Antibody recognition of an SMI1/KNR4 family protein from Bacillales

A binder at this site on the Bacillales SMI1/KNR4 family protein faced a mixed chemical problem. A helical stretch presented aromatic and aliphatic side chains next to charges of both signs, and the neighbouring loops added amides, histidines and acids. An antibody Fv had to cover the nonpolar surface while finding partners for the polar groups it took away from water. Every structure and verdict on binding below came from computation, and none from experiment.

Target sequence: MWKDYLSNISVECQFQNPVTKFELQSVEDNLHVKIPAKILELYKETNGVFGHYGISYIWSTEQMIRENLFARNLHNNMDNFLFISDAGNGDLFGYSFVDGMQQNECIYCWNHEDGRVKIISPSLEEFLKGWILGEISI

Starting Fv: VH: QVQLLQSGAELVRPGSSVKISCKASGYTFTVSPMHWVKQRPGQGLEWIGQIDPEDGETHYNGNFRDKATLTADKSSSTAYMHLSSLTSEDSAVYFCARLGLRRRSYAYWGQGTLVTVSA VL: DIQMTQSPASLSVSVGETVTITCRASENKLGVVIWYQQKQGKSPQLLVYATSNLADGVPSRFSGSGSGTQYSLKINSLQSEDFGSYYCQHLVNKLFTFGAGTKLEIK

In silico complex, binder last:
Amino acid sequence: MWKDYLSNISVECQFQNPVTKFELQSVEDNLHVKIPAKILELYKETNGVFGHYGISYIWSTEQMIRENLFARNLHNNMDNFLFISDAGNGDLFGYSFVDGMQQNECIYCWNHEDGRVKIISPSLEEFLKGWILGEISI
Amino acid sequence: QVQLLQSGAELVRPGSSVKISCKASGYTFTVSPMHWVKQRPGQGLEWIGQIDPEDGETHYNGNFRDKATLTADKSSSTAYMHLSSLTSEDSAVYFCARLGLRRRSYAYWGQGTLVTVSA
Amino acid sequence: DIQMTQSPASLSVSVGETVTITCRASENKLGVVIWYQQKQGKSPQLLVYATSNLADGVPSRFSGSGSGTQYSLKINSLQSEDFGSYYCQHLVNKLFTFGAGTKLEIK
Repeated sequence: MWKDYLSNISVECQFQNPVTKFELQSVEDNLHVKIPAKILELYKETNGVFGHYGISYIWSTEQMIRENLFARNLHNNMDNFLFISDAGNGDLFGYSFVDGMQQNECIYCWNHEDGRVKIISPSLEEFLKGWILGEISI
Repeated sequence: QVQLLQSGAELVRPGSSVKISCKASGYTFTVSPMHWVKQRPGQGLEWIGQIDPEDGETHYNGNFRDKATLTADKSSSTAYMHLSSLTSEDSAVYFCARLGLRRRSYAYWGQGTLVTVSA
Repeated sequence: DIQMTQSPASLSVSVGETVTITCRASENKLGVVIWYQQKQGKSPQLLVYATSNLADGVPSRFSGSGSGTQYSLKINSLQSEDFGSYYCQHLVNKLFTFGAGTKLEIK
């Protein structure tokens, strides 16, 4: 259970209602992607994961759509990713994608200052643990 | 700090051309497209187009496709806009702008370049 | 190209009032909107990006919303420093289109 896992990492995690089927379809229709299985599991429990001071550890489906559309309109090749959250400093976190399909389970960080991309975690579970605990170096 | 420094004001005759420069500093030039915007005195903003400095790819407002040509020089971190066949309707302030950054307010504009087309 | 109809063209309002500025896209494309504020003689300043995200340093009395063809910028509890011109800009398929602008005058 994602809520149990995340609550055990930090009691300050805030959750929303589960994503509806319409909201999931809206992501796939607007972004022309198949939602990664691990994100889909999380969205079946909560539409985003939030912390203090307006931090989004995982965007809601509405924010995911807006943020990815914005990135795709402003930079080339941003559809090679599905971004799922931000670092708060302009850096974006997400999955590598080709033709609307996830390429692997790794979480990547897109650096807003130079456009470099690096793997920051091997999985969504480890990403969220490291990010919530402040252990991810970016 | 990010800075976009544009070339100085131009006074030109109808039928001639002008090339405006926009030198970027304080960030990696190729990370964001450079945009160009026109504003005639007392009027609103018009988007001219954008250039990706990494590969030179451009997108233009259809109204400017035959008027403006955008280029970029990676080695000098400078974007250029060439305006051709100038008329009085081209008299305006022209801005370069970096539009592509996130919530940290990194949308930066040059100071503007006044172009005056006068017989 | 998408055309943006921005309204109203001008407003004269008092400090403390709530203002709503709207932009309508000519076609329903899967786009997003940027909002700018421009003071006389200055370059435009980013207020809202990706339709509803506030830029850093922008007061929370500003908010953006919308989808499809209808987009809005709302200013709650207007302050004297909020006078100036406001522009929406629509983004779709790497093309950008400004609205005609709204001049906000404080009584």

Residues are numbered sequentially along each chain, without a standard antibody scheme. Each mutant was compared with the best design up to that point, called the parent.

(1) Light-chain Asn53→Asp altered a CDR-L2 residue that had hydrogen-bonded to target Arg66 and Glu67. The predicted effect was positive, and the mutant became the parent. Asp53 formed a salt bridge with Arg66, though it also lay close to the like charge of Glu67. The attraction to the arginine apparently outweighed that repulsion.

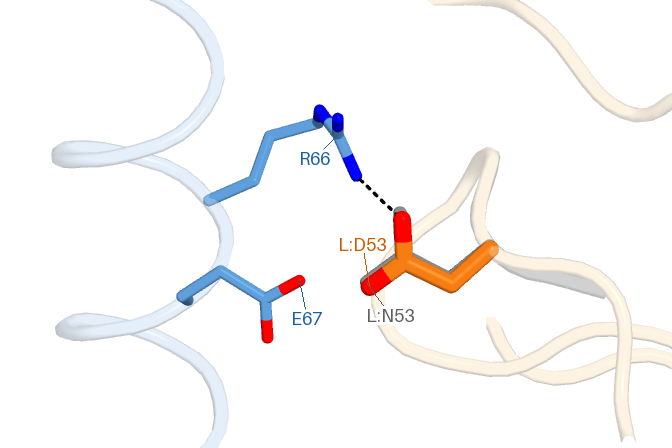
Light-chain Asn53→Asp beside target Arg66 and Glu67, with the old side chain in gray, the new one in orange and target residues in blue. These views use one predicted model apiece and draw its polar contacts as dashes; only those that persist from model to model count as bonds in the text.

(2) Heavy-chain Ser32→His/Gly100→Pro changed two small residues at the margins of contact. Ser32 in CDR-H1 had grazed target His75, and Gly100 in CDR-H3 had grazed target Leu74. The pair was expected to hurt binding greatly and was dropped. No reliable complex emerged. The imidazole may have lacked room, or proline may have forced an unsuitable loop conformation; the two could not be judged separately.

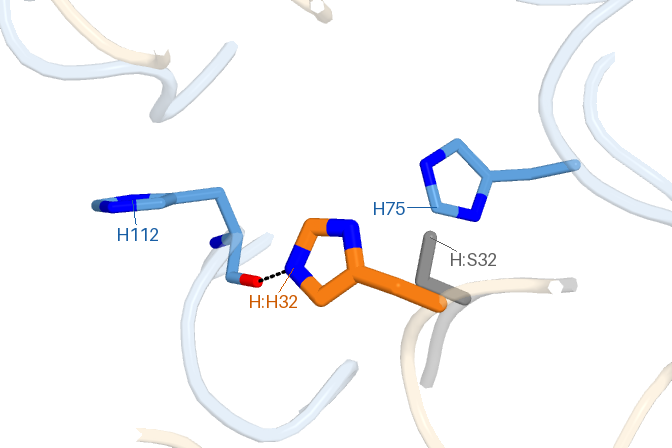
Heavy-chain Ser32→His near target His75 and His112.

(3) Light-chain Leu91→Ser shortened a CDR-L3 side chain that had packed against target Phe70, Asn73 and Leu74. With a strongly negative predicted effect, it was not retained, and the Fv could no longer be placed with confidence. Serine probably left a gap and a poorly solvated hydroxyl where leucine had spanned the exposed face of the helix.

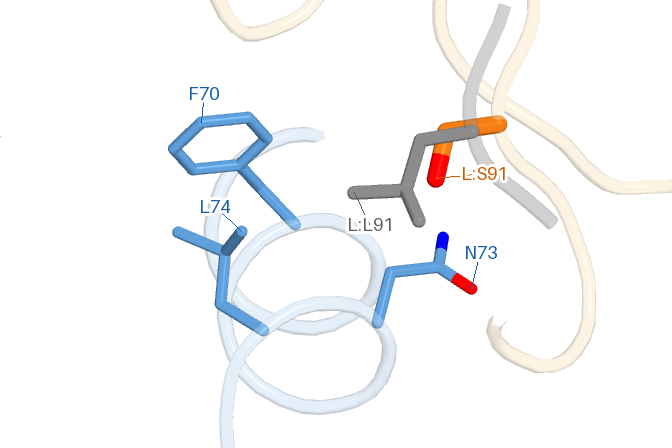
Light-chain Leu91→Ser with target Phe70, Asn73 and Leu74.

(4) Heavy-chain Gly100→Ala/light-chain Ile34→Thr added a methyl group at the glycine bordering target Leu74 and put a hydroxyl into CDR-L1, where isoleucine had rested on target Phe70. This mutant was expected to hurt binding severely, so the parent stood. Its binding mode was uncertain. Poorer nonpolar cover for Phe70 and crowding in CDR-H3 were both plausible, and this mutant alone could not distinguish them.

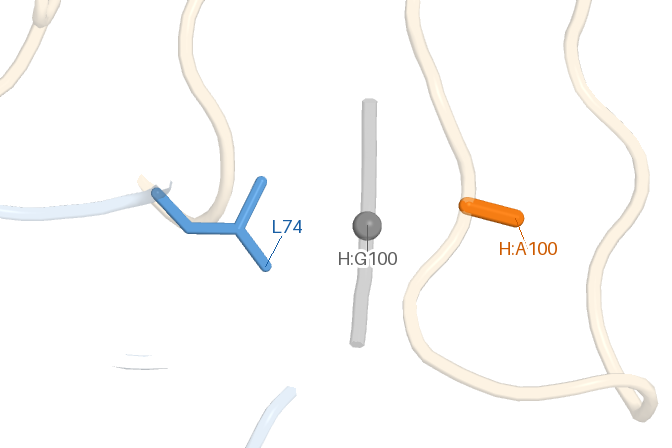
Heavy-chain Gly100→Ala next to target Leu74.

(5) Heavy-chain Leu101→Met/light-chain Asn93→Phe involved both third CDRs. Leu101 had packed on target Phe70 and Leu74, while Asn93 had made a backbone hydrogen bond to target Asn73. The predicted effect was sharply negative, and the combination was discarded. No dependable pose was found. Phenylalanine was the more drastic change and might have displaced the backbone bonded to Asn73, but neither replacement was tested alone.

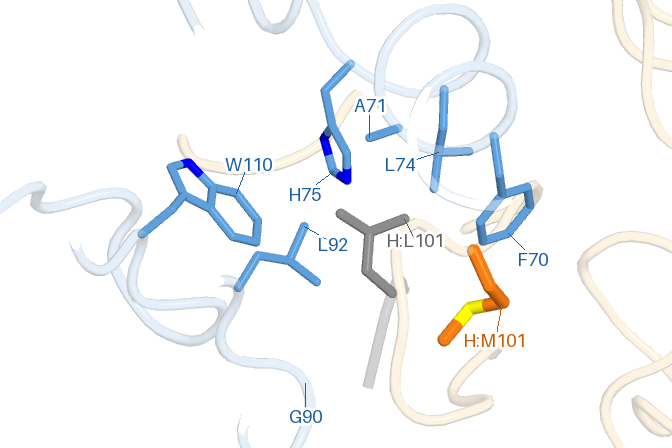
Heavy-chain Leu101→Met, overlaid on the parent's pose, among target Phe70, Ala71, Leu74, His75 and Trp110.

(6) Light-chain Lys94→Ser trimmed a CDR-L3 residue that had lain against target His75 and Asn76 and shared a main-chain hydrogen bond with Asn73. It was expected to hurt a great deal and went no further. The complex became ill-defined. Since serine can make the same main-chain bond, the loss more likely reflected the long lysine side chain and its reach along the target loop.

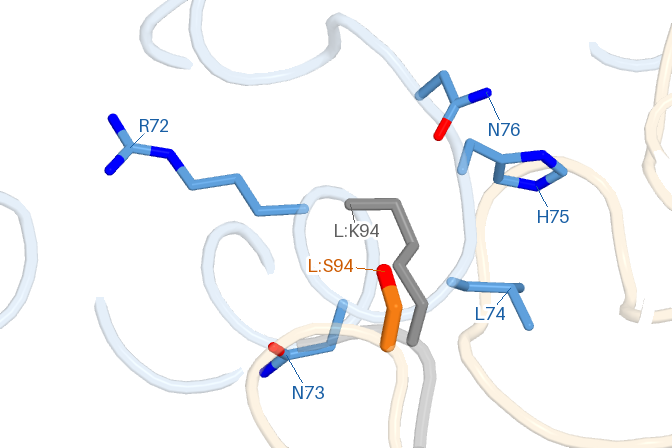
Light-chain Lys94→Ser, overlaid on the parent's pose, beside target Asn73, His75 and Asn76.

(7) Heavy-chain Glu57→Asn shortened and neutralized a CDR-H2 residue in marginal contact with target Asn76. The predicted effect was negative, and the parent was kept. Asn57 made no consistent contact with the target. The longer carboxylate may have been better able to approach the Asn76 amide, although so slight an original contact gave limited support to that explanation.

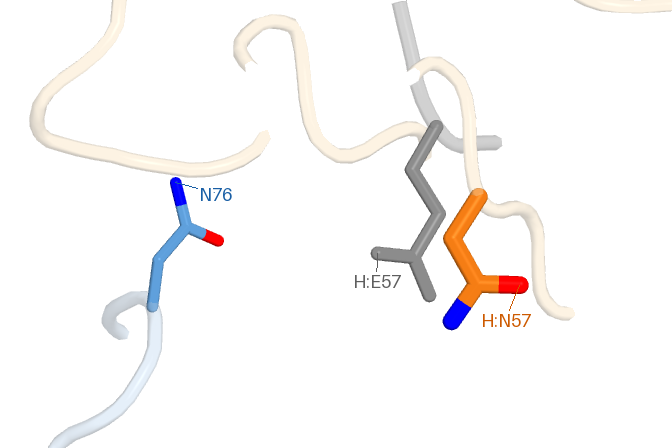
Heavy-chain Glu57→Asn near target Asn76.

(8) Heavy-chain Val31→His/Leu101→Met combined a change in CDR-H1, where valine had packed on target Glu113 and Asp114, with one at the leucine covering target Phe70 and Leu74. The pair was expected to help, and both replacements entered the parent. His31 kept the packing and added a hydrogen bond to the Glu113 backbone. Met101 retained Phe70 and Leu74 and also reached target Ala71, His75 and Trp110. A polar ring beside an acidic loop and a flexible thioether on an uneven surface could each have contributed. Methionine's acceptability here also pointed toward light-chain Phe93 as the difficulty in mutant 5.

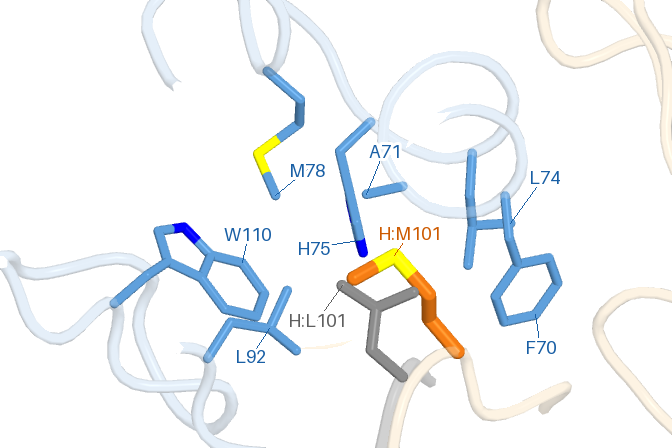
Heavy-chain Leu101→Met among target Phe70, Ala71, Leu74, His75 and Trp110.

(9) Heavy-chain Tyr106→His/light-chain Phe96→Asn exchanged two large aromatic residues for smaller polar ones. Tyr106 in CDR-H3 had packed on and hydrogen-bonded to target His112; Phe96 in CDR-L3 had only brushed target Leu74. A large negative effect was predicted, and neither was adopted. No trustworthy arrangement of the complex remained. The His112 contact may have been lost, or the packing between the antibody's own chains, which these positions often support, may have suffered.

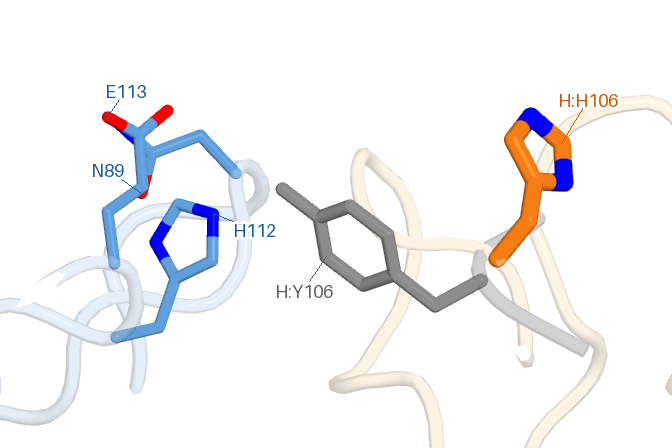
Heavy-chain Tyr106→His with target Asn89, His112 and Glu113.

(10) Light-chain Gly31→Leu introduced a branched side chain where CDR-L1 had passed lightly over target Leu69 and Asn73. Expected to hurt badly, it was set aside. The mutant gave no convincing pose. Leucine may have been too bulky for the close approach to the helix, or the loop may have needed backbone angles accessible mainly to glycine.

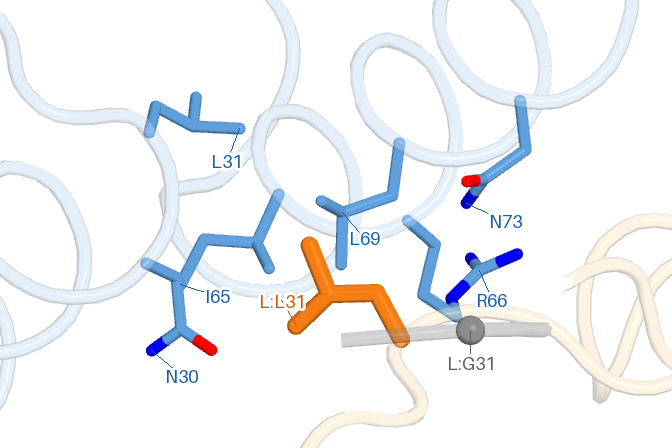
Light-chain Gly31→Leu, overlaid on the parent's pose, near target Asn30, Arg66, Leu69 and Asn73.

(11) Light-chain Ile34→Thr, now made singly, addressed the isoleucine that had packed on target Phe70. The predicted effect was heavily negative, and isoleucine stayed. The orientation of the Fv was again unresolved. Threonine preserves the branching but is shorter and polar, which probably made it a poor neighbour for the phenyl ring. This replacement could thus have accounted for mutant 4, leaving heavy-chain Ala100 unjudged.

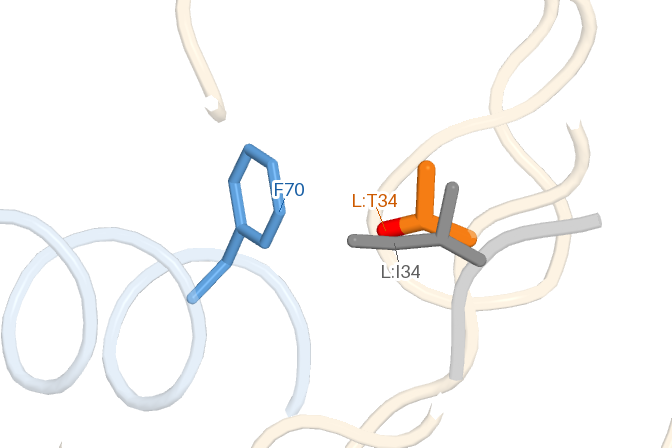
Light-chain Ile34→Thr beside target Phe70.

(12) Heavy-chain Arg103→His replaced a CDR-H3 residue that had hydrogen-bonded to the backbone of target Gly88. The change was expected to hurt considerably and was not carried forward. No well-defined complex resulted. Histidine, shorter and mostly uncharged, presumably could not reproduce the reach of a guanidinium group toward the main chain of this loop.

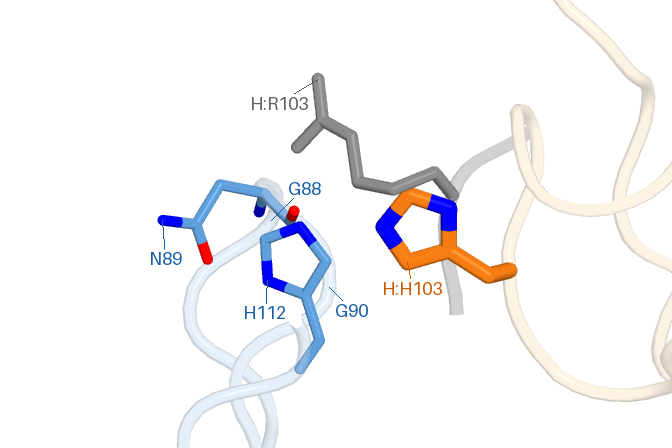
Heavy-chain Arg103→His, overlaid on the parent's pose, near target Gly88, Asn89, Gly90 and His112.

(13) Light-chain Asp53→Lys/Lys94→Asn reversed the charge paired with target Arg66 and shortened the lysine. Lys94 had packed along target Leu74, His75 and Asn76, with a hydrogen bond to Asn76 and a main-chain bond to Asn73. The predicted effect was strongly negative, leaving the parent unchanged. The mutant could not be positioned reliably. Lys53 might have paired with target Glu67 but would have faced repulsion from Arg66, while Asn94, like serine earlier, lacked lysine's length and charge. Either could have sufficed.

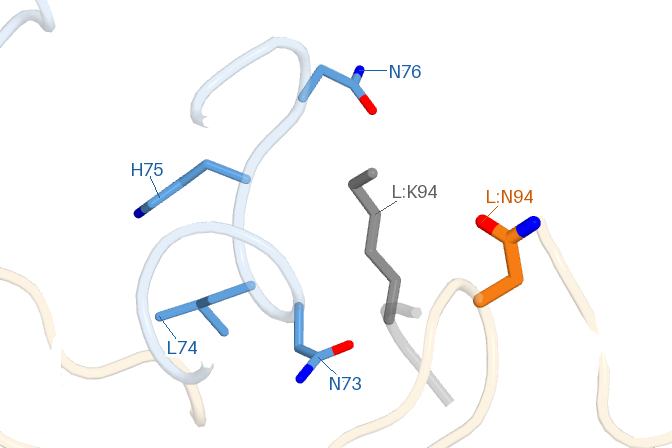
Light-chain Lys94→Asn, overlaid on the parent's pose, along target Asn73, Leu74, His75 and Asn76.

(14) Light-chain Leu91→Gln placed an amide of comparable size at the position that had contacted target Phe70, Asn73 and Leu74. It was expected to do great harm to binding, and leucine was retained. No credible pose was obtained. Taken with the serine mutant, this suggested that bulk alone was insufficient and that the position needed a nonpolar surface.

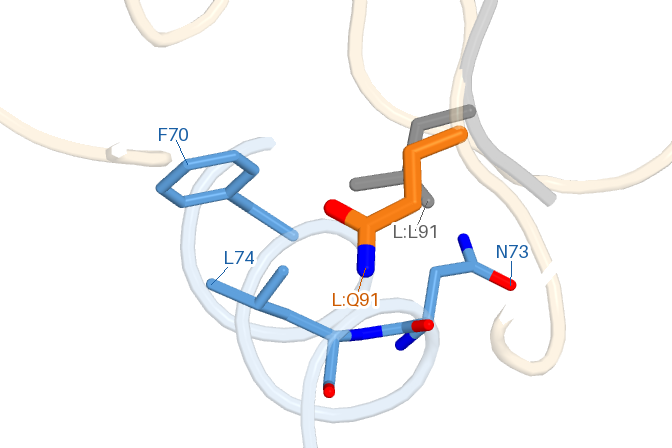
Light-chain Leu91→Gln, overlaid on the parent's pose, with target Phe70, Asn73 and Leu74.

(15) Heavy-chain Glu57→Arg reversed the charge of the residue that had just reached target Asn76. Here the predicted effect was very negative, and the glutamate remained. The placement of the Fv was uncertain. Neutralizing this position had been unfavorable and reversing it was more so, consistent with a preference for an acid, but the faint contact did not explain so large a loss.

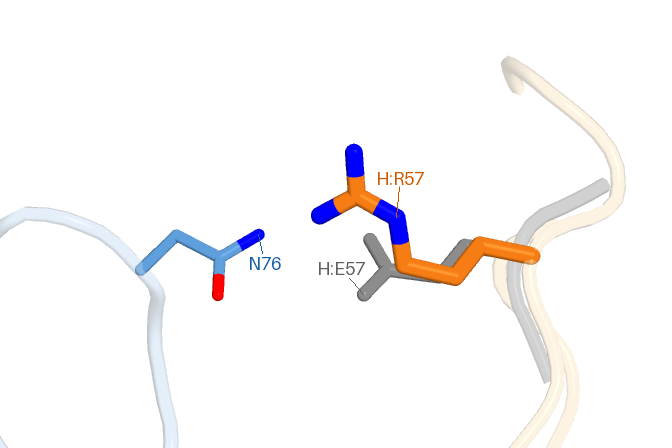
Heavy-chain Glu57→Arg, overlaid on the parent's pose, near target Asn76.

(16) Light-chain Ile34→Leu substituted an isomer for the side chain resting on target Phe70. This replacement was expected to help and was taken into the parent. Leu34 packed on the same ring and gained no new partner, so the contacts alone did not account for the improvement. Moving the branch outward may have refined the fit while preserving the hydrocarbon character that threonine had compromised.

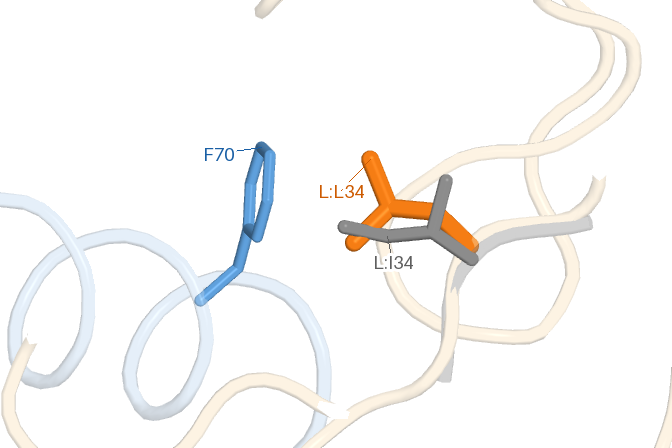
Light-chain Ile34→Leu against target Phe70.

(17) Heavy-chain Asp52→Ile/Asp55→Ser removed two carboxylates from CDR-H2, neither of which had a persistent target contact in the parent. The predicted effect was markedly negative, and the pair was discarded. No secure binding mode was found, and direct contacts offered no explanation. The aspartates may have shaped the loop, and Asp52 had hydrogen-bonded to target Asn76 in the starting design.

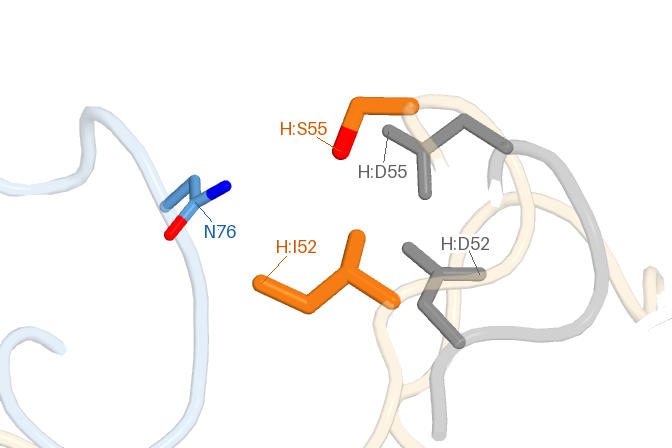
Heavy-chain Asp52→Ile/Asp55→Ser in the vicinity of target Asn76.

The best design was mutant 16, which carried heavy-chain Val31→His/Leu101→Met and light-chain Ile34→Leu/Asn53→Asp. It was predicted to bind far better than the starting Fv, with a confidently modelled interface.

Final Fv: VH: QVQLLQSGAELVRPGSSVKISCKASGYTFTHSPMHWVKQRPGQGLEWIGQIDPEDGETHYNGNFRDKATLTADKSSSTAYMHLSSLTSEDSAVYFCARLGMRRRSYAYWGQGTLVTVSA VL: DIQMTQSPASLSVSVGETVTITCRASENKLGVVLWYQQKQGKSPQLLVYATSDLADGVPSRFSGSGSGTQYSLKINSLQSEDFGSYYCQHLVNKLFTFGAGTKLEIK

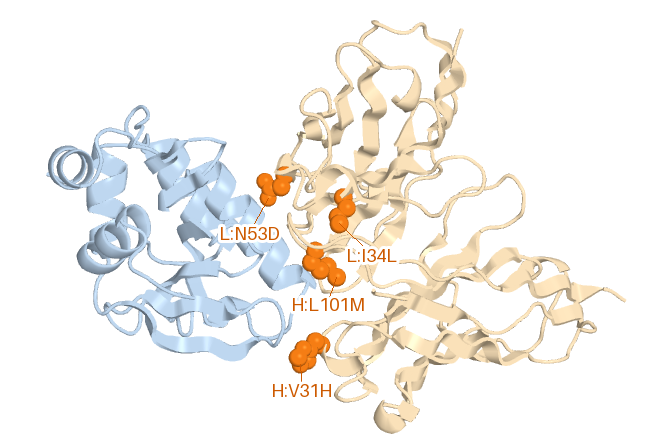
The final complex, with the target in pale blue, the binder in pale orange and side chains that differ from the start as orange spheres.

The predictions favored, above all, nonpolar cover for target Phe70 and Leu74. Light-chain Leu34 and Leu91 supplied it, supported by light-chain Val32 and Tyr49. Heavy-chain Met101 also took part, although of its broader contacts only Leu74 persisted in the final model.

Around this core, the favored design matched each charge on the helix: light-chain Asp53 paired with target Arg66, and heavy-chain Arg102 with target Glu67. The light-chain backbone at positions 30, 93 and 94 hydrogen-bonded to target Asn73, while light-chain Lys94 and heavy-chain Glu57 engaged target Asn76. Heavy-chain His31, adopted only together with Met101, bonded to the backbone of target Glu113.

The predictions disfavored polar side chains at light-chain 34 and 91, bulk at light-chain Gly31, shorter residues in place of light-chain Lys94 or heavy-chain Arg103, and loss of the acid at heavy-chain 57. They also counselled care with loop residues that hardly met the target, since sparse contact did not make a position safe to replace.